A tryptophan in a helix near the target's N-terminus was the site's most distinctive residue, sharing a surface with the leucines and glutamates of a later helix. The target was a phage ABA sandwich domain-containing protein from a Verrucomicrobiota bacterium, possibly one domain of it, and the binder was a 116-residue nanobody. All structures and binding effects here were predicted by computation, not measured.

Target sequence: MKETLHQWLARRTQLPGVLACGVRYPDKTSFTQTWSADFPAQALDNALRCMSDAFQVLKINFFPHERARWVYEHAFLYCARRDDGICLGIFTAKDPQTFDAAAVEYLVEEFRLLDNATPKQEAKA

Starting nanobody: EVQLQASGGGLVQAGGSLRLSCAASRSISDFRIMGWYRQAPGKQRELVASINRRGKTAYPDSVKGRFAISRDNAENTVYLQMNSLKPEDTAVYYCNTLGYDYEEFWGQGTQVTVSS

Predicted structure:
């Protein structure tokens, strides 16, 4: 089945304990998907912006890294930055009985592997 | 349509090694990601290795250091080298590909059985 990146992400993040997800692009547009009333779209957009800004600050200060987990009072935020600058965020419950951290961490790694698409393949029919 | 043929499974004692192969019916340069998944009875299918076109790989902690994925573009084949096998690695192993339009293609499974 053919999909867009957003459709693929929304499908792949339907995992136990995932509350919301989103991506932020270098042009500062974003996509968000939530399954929890506690994570409305505006709050997700704000978190993704902060996440993207944090990665940029670390890069400028010579701490290049590609992934992080932020700890909030009632959630984890799993973060990743692709080489092309697209950033992913996945919000999860904190109770290990309700979410599978290994599955979420692997999804983050798979997202980062997507950055190997070449411009030639995206520009051609 | 893409056809993927997985092979190389079998019965092996714990601590042994196997190499799985996944031959594709067209150029593997056409895919964003190629990978190996496994499914044990009563469990959800889980990914065990992924590789992109630039050769960047990802592994879950459960197999990291023991499994190695590689690709051969000339043979349109992806390999999974499995070392230090454990009974917990017993599963049907599937290869798959993810295209540029996020279309997935799946191969037939190959059974890997690790005896204690």
């Amino acid at each position: 089945m053919k999909e867009t990146l957003h459709q693929w992400l929304a499908r792949r993040t339907q995992l136990p304990g995932v509350l919301a997800c989103g991506v932020r692009y270098p042009d500062k547009t974003s996509f968000t998907q939530t399954w929890s009333a506690d994570f409305p779209a505006q709050a997700l957009d704000n978190a993704l912006r902060c996440m993207s800004d944090a990665f940029q600050v670390l890069k400028i200060n010579f701490f290049p890294h590609e992934r992080a987990r932020w700890v909030y009072e009632h959630a984890f935020l799993y973060c990743a930055r692709r080489d092309d600058g697209i950033c992913l965020g996945i919000f999860t419950a904190k109770d290990p009985q309700t979410f599978d951290a290994a599955a979420v961490e692997y999804l983050v790694e798979e997202f980062r592997l997507l950055d190997n698409a070449t411009p030639k393949q995206e520009a051609k029919a | 349509e893409v056809q993927l043929q997985a092979s190389g499974g079998g019965l092996v004692q714990a601590g042994g090694s196997l190499r799985l192969s996944c031959a594709a019916s067209r150029s593997i340069s056409d895919f964003r990601i190629m990978g190996w998944y496994r499914q044990a009875p009563g469990k959800q299918r889980e990914l065990v290795a992924s590789i992109n076109r630039r050769g960047k790989t990802a592994y879950p902690d459960s197999v990291k250091g023991r499994f190695a994925i590689s690709r051969d573009n000339a043979e349109n084949t992806v390999y999974l080298q499995m070392n230090s096998l454990k009974p917990e690695d017993t599963a049907v192993y599937y290869c798959n590909t993810l295209g540029y339009d996020y279309e997935e293609f799946w191969g037939q499974g190959t059974q890997v059985t690790v005896s204690s």

Residues were numbered sequentially along each chain. A script chose the mutations, applying each set to the running best, mainly in the binding loops CDR1, CDR2 and CDR3.

## Design 1

N52→L + T57→W + A58→K altered CDR2. Binder N52 had hydrogen-bonded to the backbone of target L113, T57 had grazed that leucine, and A58 had rested against target E109 and L113. Predicted binding was sharply reduced, and no reliable pose emerged. Losing the hydrogen bond or crowding the alanine's space may have been responsible.

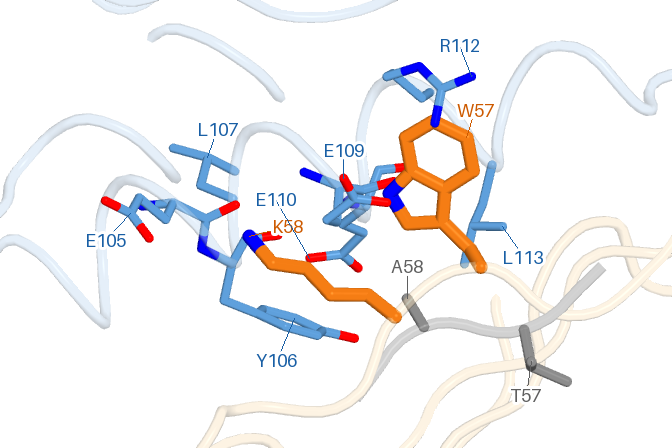
A58→K and T57→W overlaid on the earlier pose near target E109, R112 and L113, with old side chains gray, new ones orange and target residues blue. In every panel, a dashed line is a polar contact in that particular model; the text counts only contacts that most of the models share.

## Design 2

R53→S + R54→D + K56→G + Y100→R replaced residues that had touched, respectively, target T118, D83 and N116, L113, and A117 and Q121. The design ranked far below the start and could not be placed with confidence. One plausible cost was putting an acid where binder R54 had formed a salt bridge with target D83.

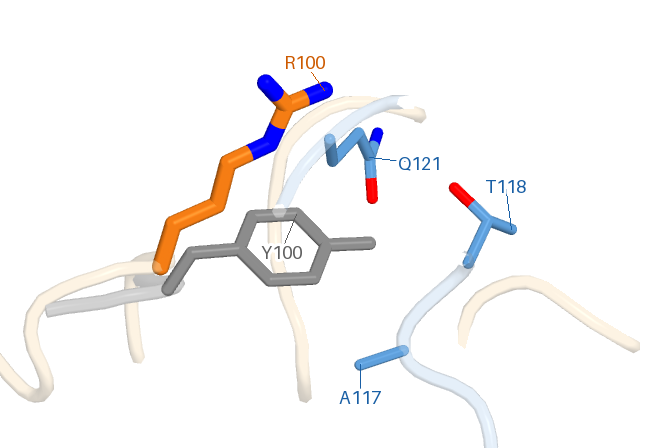
Y100→R overlaid on the earlier pose beside target A117, T118 and Q121.

## Design 3

R53→P + R54→Y + K56→L + Y102→E changed the same CDR2 trio along with CDR3's Y102, whose ring had lain against target E3, T4, L5, W8 and L114. Predicted binding was greatly reduced, leaving the pose uncertain. Glutamate probably suited that largely hydrophobic patch poorly, though the CDR2 mutations could also have contributed.

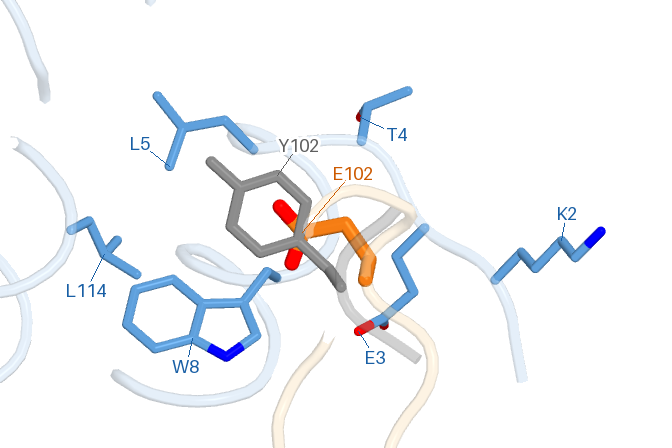
Y102→E overlaid on the earlier pose among target L5, W8 and L114.

## Design 4

In R53→Y + Y100→I, the outgoing arginine had contacted target T118, and the tyrosine target A117 and Q121. Predicted binding was essentially unchanged, so the start remained the running best. In a shifted pose, binder Y53 hydrogen-bonded to target D115 and the A117 backbone, while I100 met target P119. Binder E104 gained a salt bridge to target R12 as R32 lost one to target E122, suggesting that gains and losses canceled.

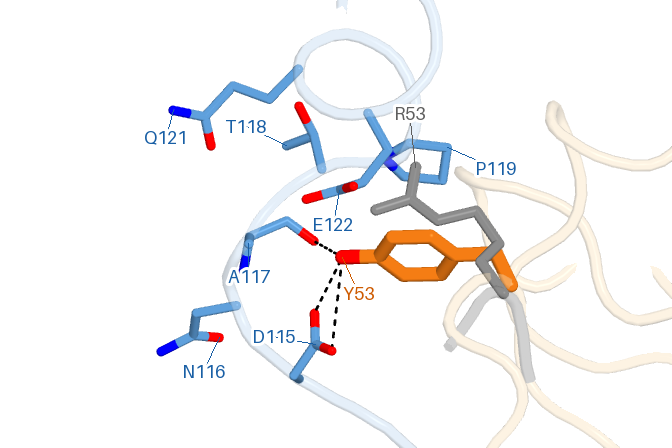
R53→Y with target D115, A117, T118 and P119.

## Design 5

Next came K56→G + A58→V + G99→T + E103→P. In CDR2, K56 and A58 had both touched target L113; in CDR3, G99 had lacked a steady partner and E103 had met target M1 and K2. This design ranked much lower, with no dependable pose. Exchanging glycines and adding proline may have disturbed the loop shapes.

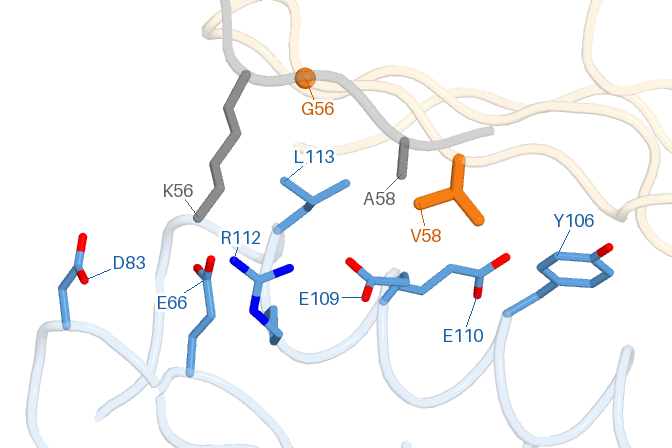
A58→V and K56→G near target E109, R112 and L113.

## Design 6

I33→L + S50→F + N96→Y + D101→W spanned all three loops. Binder I33 had leaned on target L113 and L114, S50 had brushed L113, N96 had made no lasting contact, and D101 had formed a salt bridge with target K2. Predicted binding was greatly improved, and all four mutations were carried forward.

Binder L33, F50 and Y96 converged on target E110, with Y96 hydrogen-bonding to it. Binder W101 gave up the salt bridge but still lay against target K2 and kept the backbone hydrogen bond to E3. Elsewhere, binder R53 and E104 gained salt bridges to target D115 and R11. Enclosing E110 while giving it a polar partner probably helped, although no mutation was isolated.

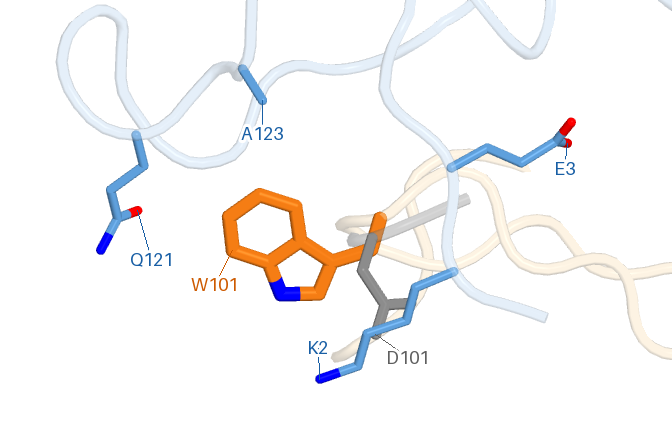
D101→W beside target K2 and E3.

## Design 7

L33→Y + K56→R + Y96→F changed two neighbors of target E110 and a lysine that by now formed salt bridges with target E66 and D83. It ranked far below design 6. Binder R56 kept those bridges and Y33 hydrogen-bonded to target E110, but F96 made no steady contact and L98 left target W8. The missing hydroxyl at 96 or the extra bulk at 33 may have unsettled the fit.

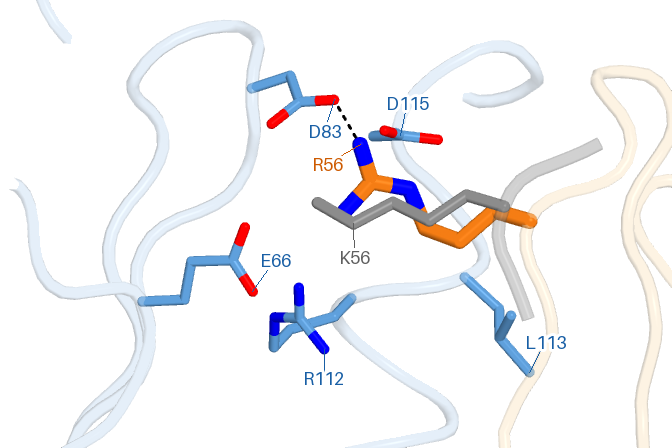
K56→R with target E66, D83 and R112.

## Design 8

Before R32→L + F50→K + R54→H, binder R32 had paired with target E122 while lying near the like-charged R82, F50 had covered target E109 and E110, and R54 had skimmed target N116. Predicted binding was strongly reduced, and the complex had no trustworthy arrangement. Despite the nearby acids, lysine may have been a poor substitute for nonpolar packing at 50.

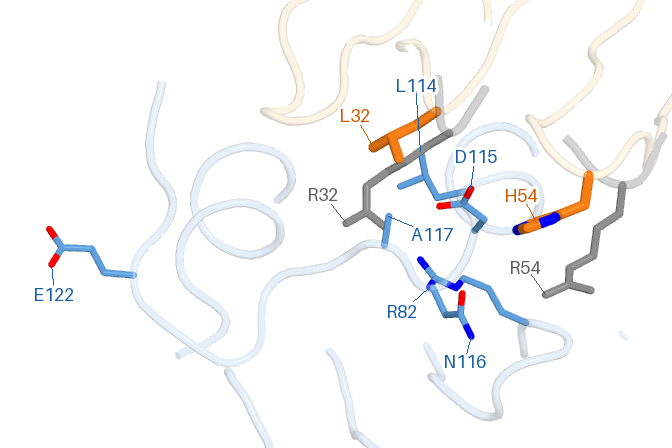
R32→L and R54→H near target R82, N116 and E122.

## Design 9

T57→I + Y96→P + E103→I replaced a threonine lightly touching target R112 and L113, the tyrosine bonded to target E110, and a glutamate against target K2. The result ranked much lower and gave no reliable pose. Proline could not supply the tyrosine's hydrogen bond and may also have distorted the base of CDR3.

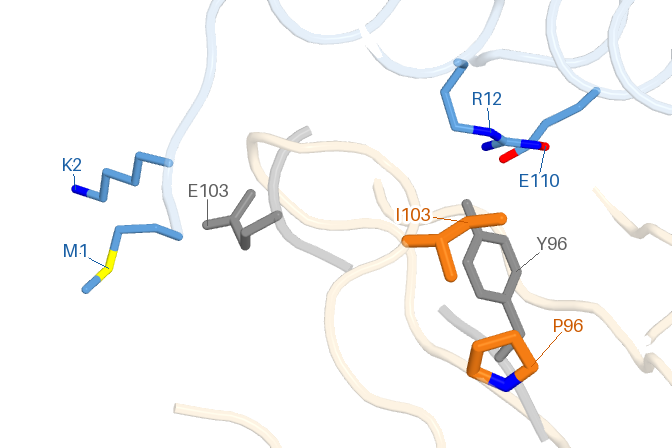
E103→I and Y96→P overlaid on the earlier pose near target K2 and E110.

## Design 10

I28→Y + S29→F put aromatic rings at CDR1 positions that had held no steady contact. Predicted binding was improved, making this the running best. Binder Y28 reached target A123, while F29 only grazed target E122. Binder D30 and R53 picked up target K120 and A117, and R32 no longer sat near target R82. Broader contact with the target's tail, or less repulsion, could have explained the gain.

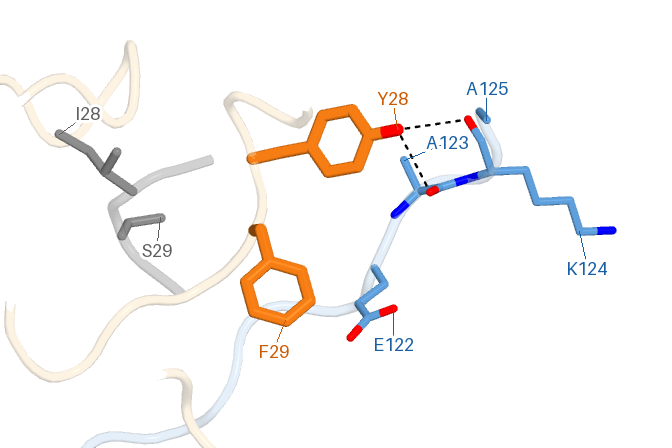
I28→Y and S29→F beside target E122 and A123, with the old binder overlaid on the new pose.

## Design 11

F29→L + L33→H exchanged the ring skimming target E122 and the leucine resting on target E110 and L113. It ranked far below design 10. Binder H33 hydrogen-bonded to target E110 but left L113, and L29 found no steady partner. Binder Y28 also lost target A123, and K56 its bridge to target E66. A polar bond may not have compensated for the lost hydrophobic contact.

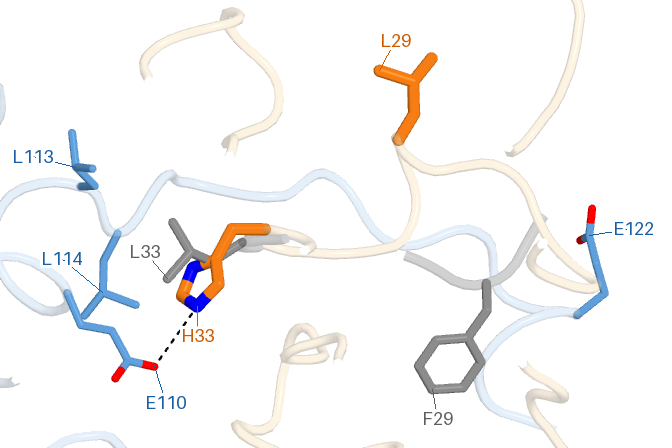
L33→H and F29→L with target E110, L113 and E122.

## Design 12

F29→L + D30→L + L33→D changed the same positions plus the aspartate touching target K120. Predicted binding was heavily reduced, and the binder's placement was uncertain. Aspartate at 33 would have faced target E110, making charge repulsion a likely contributor.

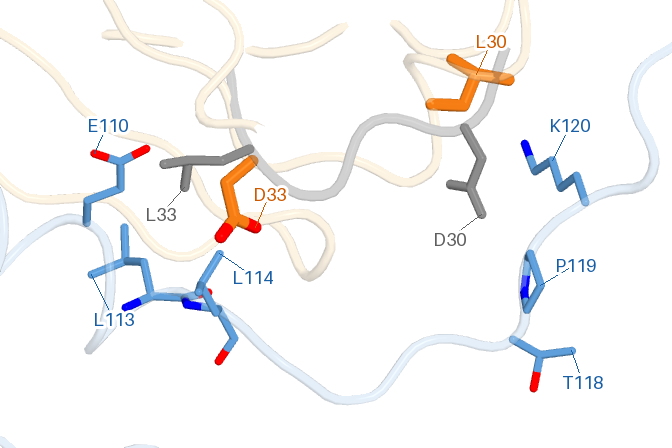
L33→D and D30→L overlaid on the earlier pose near target E110, L113 and K120.

## Design 13

R53→N + Y96→R + L98→F replaced residues contacting target A117, E110 and W8, respectively. The design ranked far lower, without a credible pose. Arginine could in principle have paired with the glutamate, but may have fitted less well than tyrosine; phenylalanine may also have crowded the tryptophan.

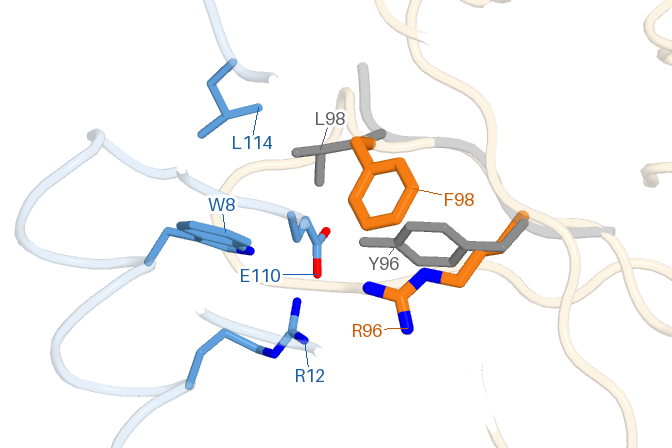
L98→F and Y96→R overlaid on the earlier pose beside target W8 and E110.

## Design 14

F29→L + F50→S removed the rings that had brushed target E122 and covered target E109 and E110. A large reduction in predicted binding followed. Binder S50 and framework Y37 hydrogen-bonded to target E110, but L33 and Y96 no longer packed against it, and Y28 lost target A123. Looser packing was a plausible cause, though F29→L, also present in designs 11 and 12, could not be excluded.

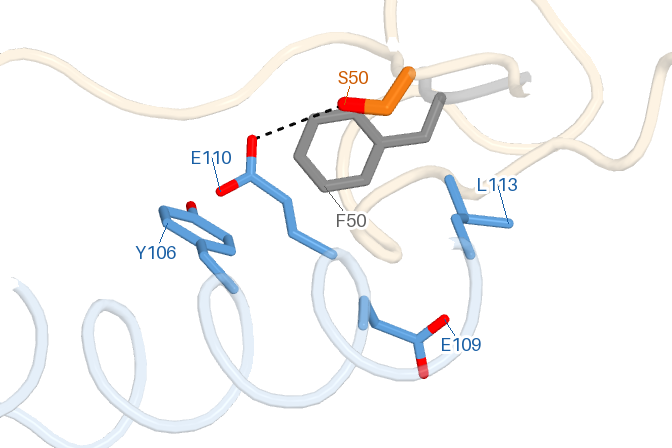
F50→S with target Y106, E109, E110 and L113.

## Design 15

F29→T + F50→L + Y100→L replaced those same rings and the tyrosine lying against target A117 and P119. It ranked higher than design 10 and became the running best. Binder L50 preserved contact with target E109 and E110, L100 kept target P119, and T29 had no steady partner.

Binder R32 gained a hydrogen bond to the target's A117 backbone, Y37 gained one to target E110, and L33 reached target L114, while contacts with target K120 and A123 disappeared. Smaller nonpolar side chains may have let the binder settle more closely, but the mutations' separate contributions remained unknown.

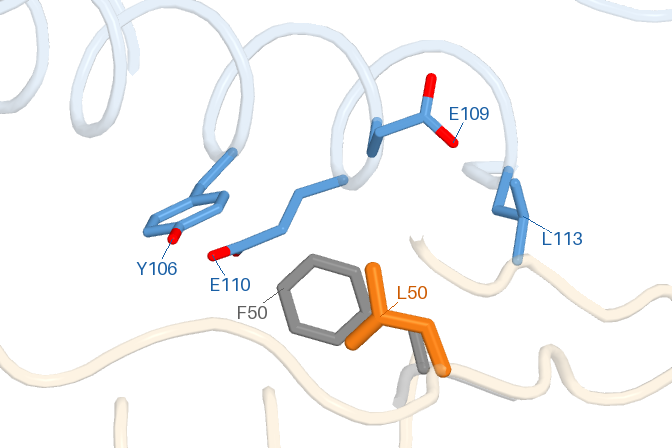
F50→L with target Y106, E109, E110 and L113.

## Design 16

Y96→K + Y102→D put charges in place of the tyrosines at target E110 and at the target patch around L5, W8 and L114. Against design 15, predicted binding was sharply reduced, and no dependable pose formed. Loss of aromatic packing at either position could have accounted for it.

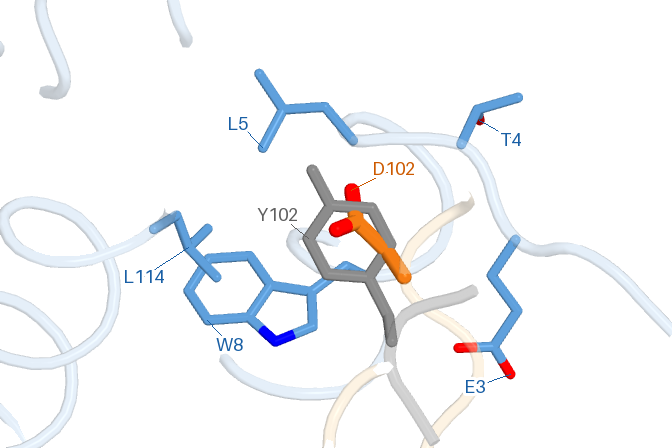
Y102→D near target L5, W8 and L114.

## What the predictions favored

Design 15 was the overall best, ranking far above the start with a confidently predicted interface. It carried I28→Y + S29→T + I33→L + S50→L + N96→Y + Y100→L + D101→W.

Final nanobody: EVQLQASGGGLVQAGGSLRLSCAASRSYTDFRLMGWYRQAPGKQRELVALINRRGKTAYPDSVKGRFAISRDNAENTVYLQMNSLKPEDTAVYYCYTLGLWYEEFWGQGTQVTVSS

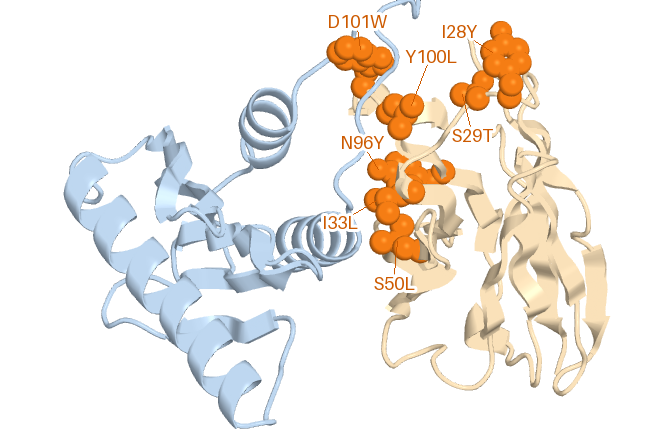
The final complex, with the target pale blue, the binder pale orange and side chains differing from the start as orange spheres.

The predictions favored surrounding target E110 with both packing and hydrogen bonds: leucine at binder 33, leucine or phenylalanine at 50, and tyrosines at 37 and 96. In CDR3, L98 and aromatic Y102 covered target W8, W101 held target E3 backbone to backbone, and acidic E104 paired with target R11 and R12. In CDR2, N52 and small A58 met target L113, while basic K56 bridged target E66 and D83. Framework Y37, E46 and L47 lay against target Y106. Contacts with target K120 and A123 appeared dispensable.

Because mutations always came in groups, the warnings were inferences. Low-ranking designs included those with charges at binder 33, 50, 96 or 102, polar rings at 33, serine restored at 50, or new prolines in the loops. Even opposite the target's acidic helix, the predictions favored close nonpolar packing with well-placed hydroxyls over added positive charge.